# Side-chain replacements in a minibinder for P-II

The target is the nitrogen regulatory protein P-II from Cyanobacteriota.

Target sequence: MKKITAIIRSHKLEEVKTTLINSGVIGLTVSDMRQFGRFKKQEILYRGAEYTIDFVNRIKLEIIVDEHQVSSLLDALVNSASTGEIGDGKIFISPINEIVRIRTGETNIEAI

Starting binder: GNIDDLSPDQQEALFDILLDFPDNNPGEEPTYTSLLRYGLEQQRKDPRSKTVRSFLAAMKKLQ

Folding the sequences together gives this model.
């Protein structure tokens, strides 16, 4: 099992959601997120003030998938989320080693 | 200038370039000068980019 995490533009959420559902994704987790950045005004640092960019809204999607589905779902995500501009976001693929059911404390090491 | 003088679109474009900067400039500190250089490089690669245009307008206001 793998977890796909995508950080995407907020206005792309409905298109991406529809694409994933049409690709057979049964459920996904959606989070509103905010991002922060800073950079120095000048190369001369010792007195240097910084520009601070207040939080920019993005959407985080998380889905748990079989390894066999990863390639096709990545293609679907990239195609539906992309505008072709810098700032379209990133997709992270991570293994899931263990799931613990909160209700029971049951672990499922091999079912991932 | 000040970040508050930027339009929402200019702030977003500035942020998008700032987050993209480390991926293509590892170990380089983001400053007004290095971000401007990076944005001009992106403009040469894609002269029609709306994000790069808004970014460059933002940098001019901050100058």
């Amino acid at each position: 099992m793998k977890k796909i995490t995508a950080i995407i533009r907020s206005h792309k959420l409905e298109e991406v959601k529809t694409t994933l559902i049409n690709s057979g994704v049964i459920g996904l987790t959606v989070s509103d997120m905010r991002q922060f950045g800073r950079f120095k005004k000048q190369e001369i640092l010792y007195r240097g003030a910084e520009y601070t960019i207040d939080f920019v809204n993005r959407i985080k999607l998380e889905i748990i998938v079989d390894e066999h589905q990863v390639s096709s779902l990545l293609d679907a995500l990239v195609n539906s989320a992309s505008t072709g501009e810098i700032g379209d976001g990133k997709i992270f693929i991570s293994p899931i080693n263990e799931i613990v059911r909160i209700r029971t404390g049951e672990t499922n090491i091999e079912a991932i | 200038g000040n970040i508050d003088d930027l339009s929402p679109d200019q702030q977003e474009a500035l942020f998008d370039i700032l987050l993209d900067f480390p991926d293509n400039n590892p170990g380089e500190e983001p400053t007004y000068t290095s971000l401007l250089r990076y944005g001009l490089e992106q403009q040469r690669k894609d002269p029609r980019s709306k994000t790069v245009r808004s970014f460059l307008a933002a940098m001019k206001k901050l100058q």

Every structure and change in binding here is computed, not measured.

## L19E

Problem: Binder L19, in helix 1, only grazes target Q35. How would L19E change the predicted interaction?

Solution: It would strengthen it. E19 hydrogen-bonds to Q35, which leucine's side chain cannot do, and this probably explains the gain. The mutant becomes the working design.

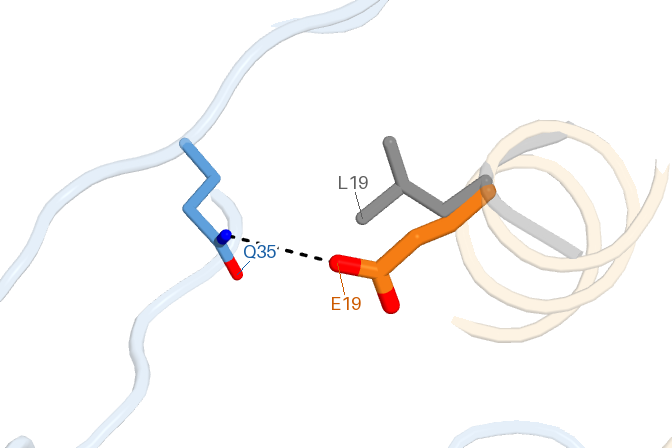
L19E beside target Q35, with the old side chain gray, the new one orange and target residues blue. Each close-up shows one of several predicted models, with close polar atoms joined by dashes; the text counts only contacts that most of the models share.

## E12L, F15Y and P30M

Problem: Binder E12 forms salt bridges with target R9 and R58, F15 rests against target Q35, F36, G37, I53 and V56, and P30 meets target F39 and K40. Would this mutant lose grip?

Solution: Yes, its predicted grip would loosen greatly. L12 loses the salt bridges, Y15 hydrogen-bonds to Q35 but leaves F36, G37 and I53, and M30 keeps proline's contacts. Either loss could be responsible.

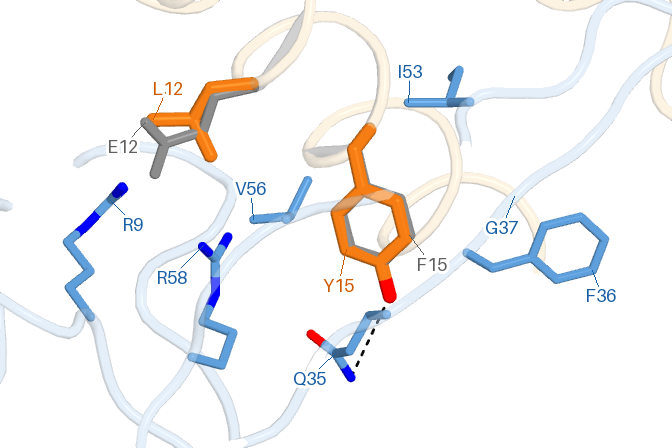
F15Y and E12L near target R9, Q35, F36, G37, I53 and R58.

## G1S, I3T and Q11R

Problem: Binder G1 has no steady contact, I3 lies against target Y51, and Q11 brushes target I53 and D54. What would you expect these replacements to do to binding?

Solution: Probably strengthen it. S1, T3 and binder N2 gain hydrogen bonds to target T52, while R11 bonds to the backbone of target D54 and F55. Polar groups seem to suit this exposed backbone, though no replacement earns individual credit. All three join the working design.

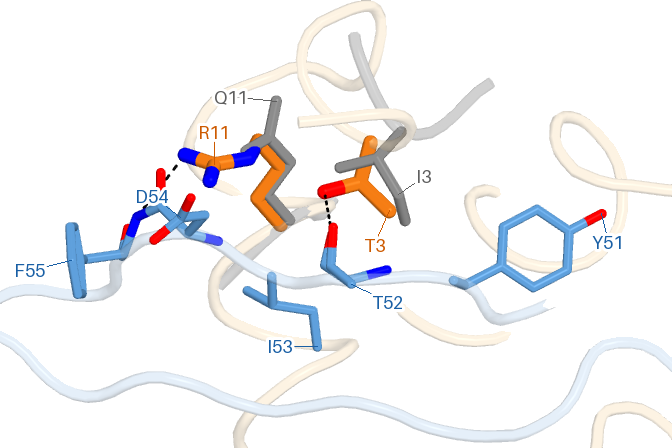
I3T and Q11R along target Y51 to F55.

## S49I

Problem: Binder S49, in a loop, hydrogen-bonds to target E85. How would S49I change the modelled interaction?

Solution: It would weaken it. I49 touches target I86 but has no hydroxyl to offer E85, apparently a poor exchange. Binder N2 also loses its hydrogen bonds.

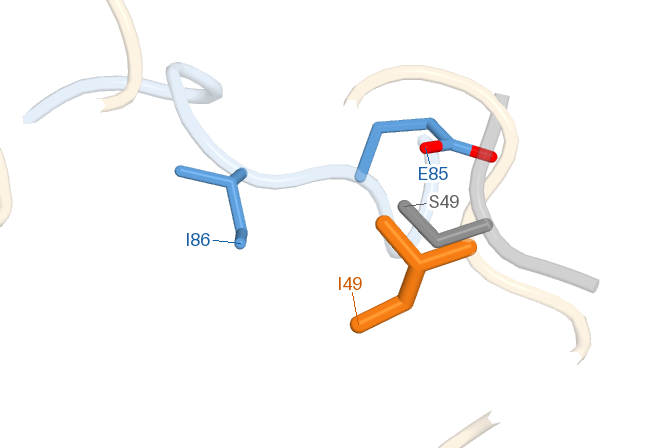
S49I beside target E85 and I86.

## L35Y

Problem: Binder L35, in helix 2, sits against target F39. If the L35Y mutant were made, would it lose grip?

Solution: Yes, its computed grip would loosen sharply. Y35 still meets F39, but binder P30 loses that contact, and binder T3 and R11 lose contacts farther away. The larger ring may disturb the fit.

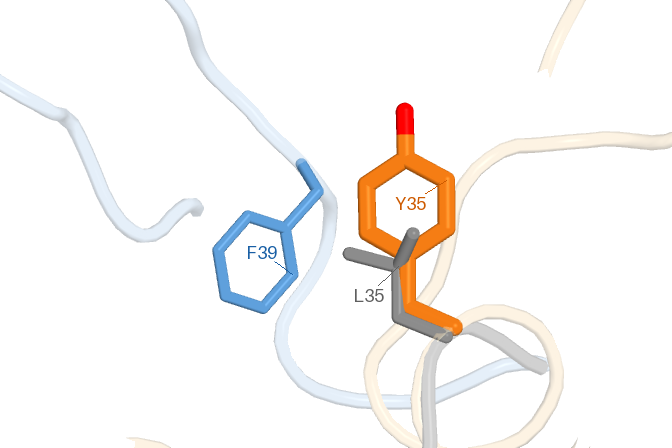
L35Y beside target F39.

## N2A, E12L and L62F

Problem: Binder N2 hydrogen-bonds to the backbone of target E50 and T52, E12 pairs with target R9 and R58, and L62, like N2, touches target Y51. What would you expect of this mutant's binding?

Solution: It is predicted to be much weaker. L12 and F62 add contacts with target V56 and F39 respectively, but the salt bridges vanish, as do the hydrogen bonds of binder residues 1 and 2. These polar losses may outweigh the added packing.

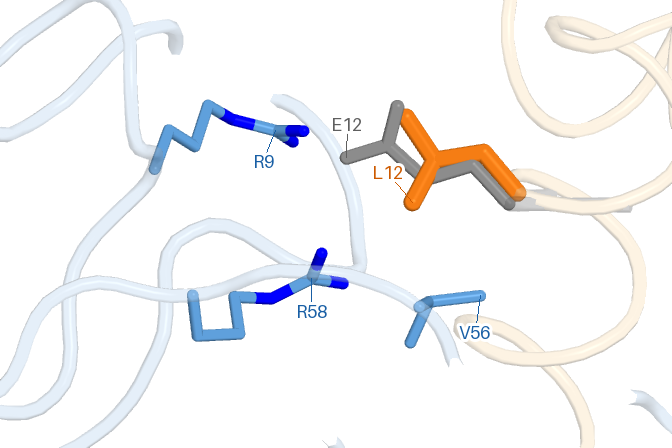
E12L near target R9, V56 and R58.

## D16F

Problem: Binder D16, in helix 1, forms salt bridges with target R9 and R58 and touches target I86 and G87. How would D16F change the predicted interaction?

Solution: It would strengthen it. F16 lies against V56, R58, I86 and G87 of the target. Binder E12 loses its salt bridges, while binder E19 switches from target Q35 to pair with R58. Covering this partly nonpolar patch seems worth more than the lost charge pairs. F16 joins the working design.

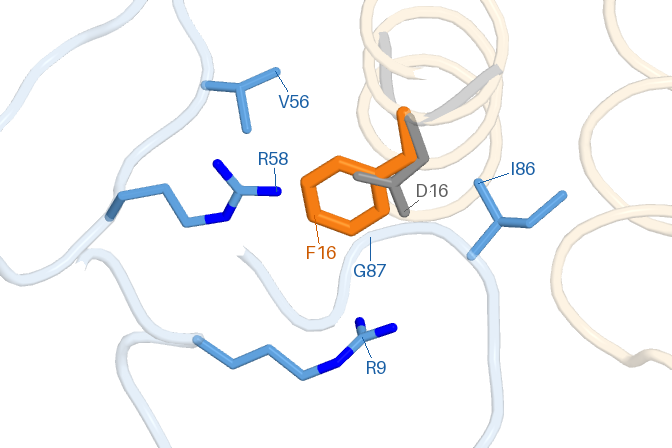
D16F among target R9, V56, R58, I86 and G87.

## S49I alongside F16

Problem: With F16 in place, binder S49 still hydrogen-bonds to target E85. Would an S49I mutant lose grip?

Solution: Yes, its predicted grip would loosen greatly. I49 again trades that bond for contact with target I86, and the binder's N-terminus loses hydrogen bonds. The repeat suggests that the hydroxyl matters.

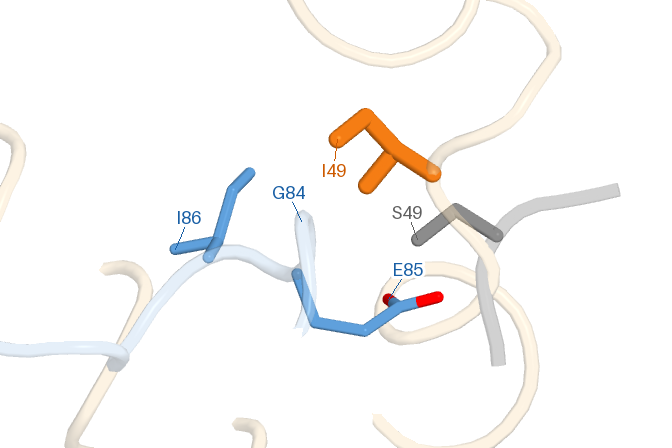
S49I near target G84, E85 and I86.

## D4E, F15V and Y32F

Problem: Binder D4 has no steady contact, F15 spans target Q35 to G37, I53 and V56, and Y32 touches target K41 and bonds backbone to backbone with target K40. What would you expect these replacements to do to binding?

Solution: Probably weaken it greatly. E4 stays free, and F32 adds contacts with target F39 and Y51, but V15 falls short of F36 and G37. That gap is a plausible cause, though it is not isolated here.

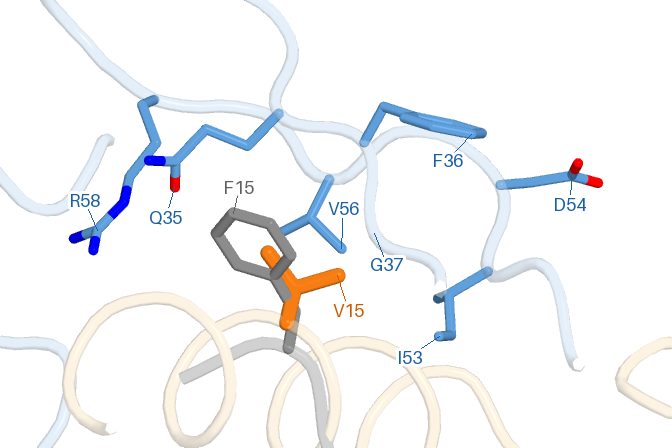
F15V near target Q35, F36, G37, I53 and V56.

## E19Q

Problem: Binder E19 forms a salt bridge with target R58. How would E19Q change the computed interaction?

Solution: It would weaken it considerably. Q19 only skims target Q35 and R58. Glutamine is similar in size but neutral, so the charge is probably what counts.

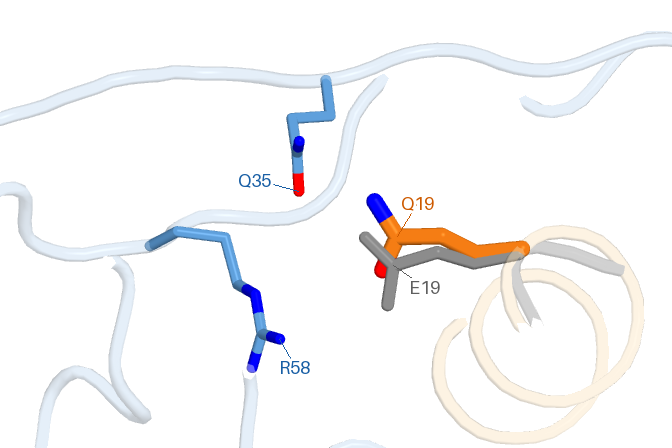
E19Q beside target Q35 and R58.

## F15L

Problem: The ring of binder F15 touches target Q35, F36, G37, I53 and V56. If the F15L mutant were made, would it lose grip?

Solution: Yes, its modelled grip would loosen sharply. Like tyrosine and valine, leucine misses F36 and G37. This lone replacement suggests that the site needs phenylalanine's shape as well as its hydrophobicity.

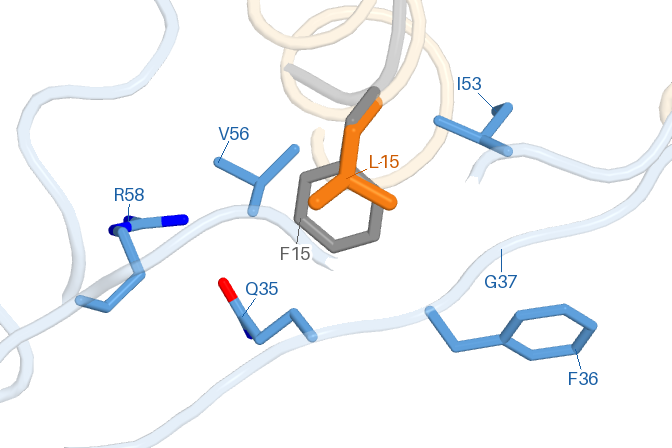
F15L near target Q35, F36, G37, I53 and V56.

## F16D, L18I and Y32E

Problem: Binder F16 covers target V56, R58, I86 and G87, L18 lies along target G37 to F39, and Y32 meets target K40 and K41. What would you expect of this mutant's binding?

Solution: It is predicted to be far weaker. D16 regains its salt bridges but leaves V56, I18 leaves G37 and R38, and E32 leaves K41. The lost packing probably dominates, though the blame cannot be divided.

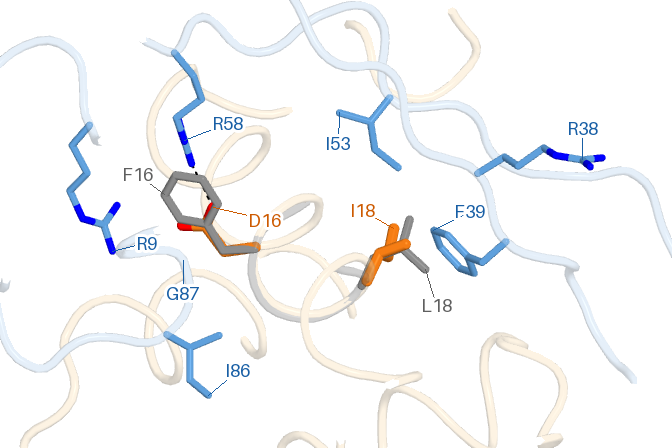
F16D and L18I near target R9, R38, F39, R58 and I86.

## F16E

Problem: Binder F16 rests on target V56, R58, I86 and G87. How would F16E change the predicted interaction?

Solution: It would weaken it greatly. E16 pairs with target R9 and R58, but contact with V56 goes, as does binder E19's salt bridge. Despite the nearby arginines, the ring seems to suit this site better than either acid.

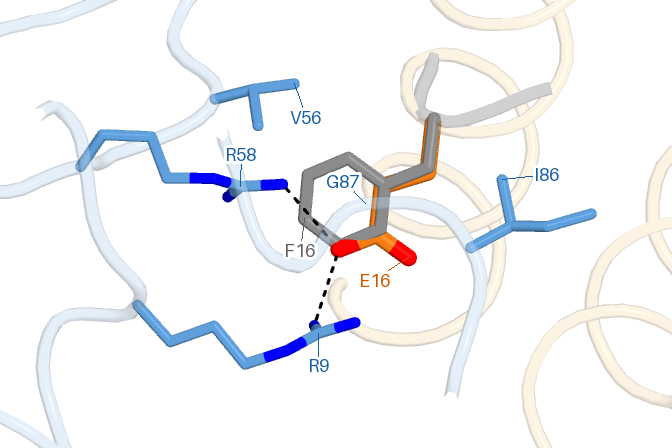
F16E among target R9, V56, R58, I86 and G87.

## E12W, Y32D and T51R

Problem: Binder E12 grazes target R9 and V56, Y32 meets target K40 and K41, and T51, in helix 3, hydrogen-bonds to target E85. Would this mutant lose grip?

Solution: Yes, its predicted grip would loosen greatly. The mutant cannot be placed reliably on the target, so contacts cannot explain the result.

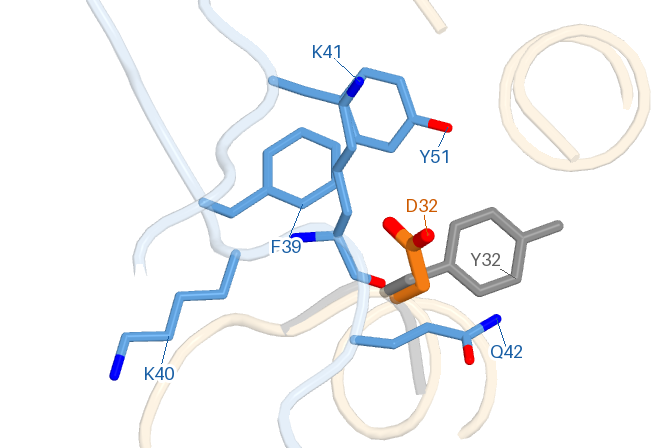
Y32D near target F39, K40 and K41, with the mutant laid onto the earlier design's pose.

## D4T, R11N and P30H

Problem: Binder D4 has no steady partner, R11 hydrogen-bonds to the backbone of target D54 and F55, and P30 bonds backbone to backbone with target K40. What would you expect these replacements to do to binding?

Solution: Probably weaken it. T4 stays free and H30 keeps the backbone bond, but the shorter N11 misses F55, and binder S1 loses its contacts. Either loss may contribute.

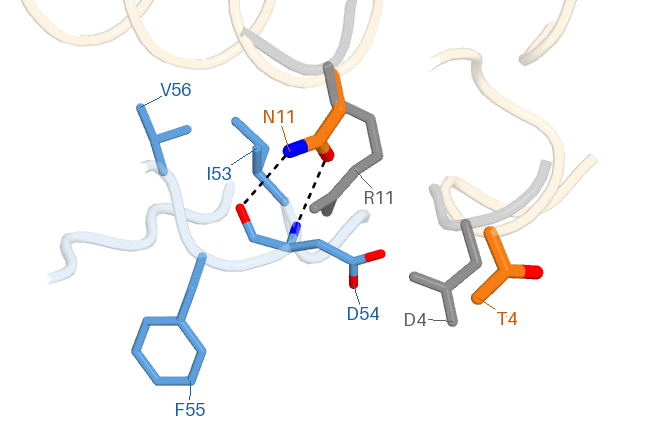
R11N and D4T near target I53 to V56.

## N2F, P30Y and Y32D

Problem: Binder N2 hydrogen-bonds to the backbone of target E50 and T52, while P30 and Y32 bond to that of target K40. How would these replacements change the modelled interaction?

Solution: They would weaken it greatly. The binder shifts, and all three new residues meet target Y46, with D32 also pairing with target R47. These contacts apparently cannot make up for the lost backbone bonds.

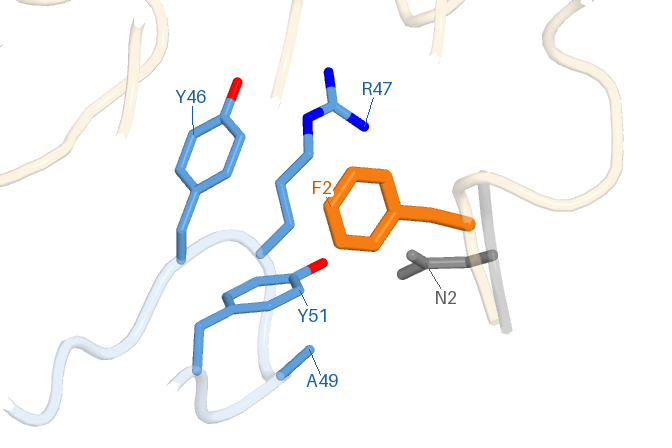
N2F near target Y46, R47, A49 and Y51, with the old binder laid onto the new pose.

## The final design

The best design carries G1S, I3T, Q11R, D16F and L19E. It is predicted to bind far better than the starting binder, with a confidently modelled interface.

Final binder: SNTDDLSPDQREALFFILEDFPDNNPGEEPTYTSLLRYGLEQQRKDPRSKTVRSFLAAMKKLQ

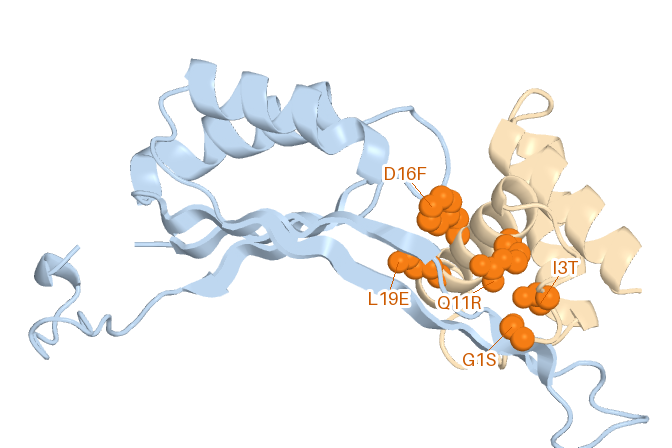
The final complex, with the target pale blue, the binder pale orange and the changed side chains as orange spheres.

## What this target wants

The predictions favor a nonpolar face on binder helix 1, with F15 reaching target F36 and G37, and F16 covering target V56, R58 and I86. Binder L14, L18 and L35 accompany them, lying against target F39.

Around this core, the predictions favor an acid at binder position 19 for target R58 and serine at 49 for target E85. As a group, binder S1, N2, T3 and R11 supply hydrogen bonds to the target backbone between E50 and F55. Binder P30 and Y32 hold the backbone of target K40, though neither was changed alone.

The predictions argue against smaller aliphatic side chains at binder position 15, acids at 16, a neutral residue at 19, tyrosine at 35 and isoleucine at 49.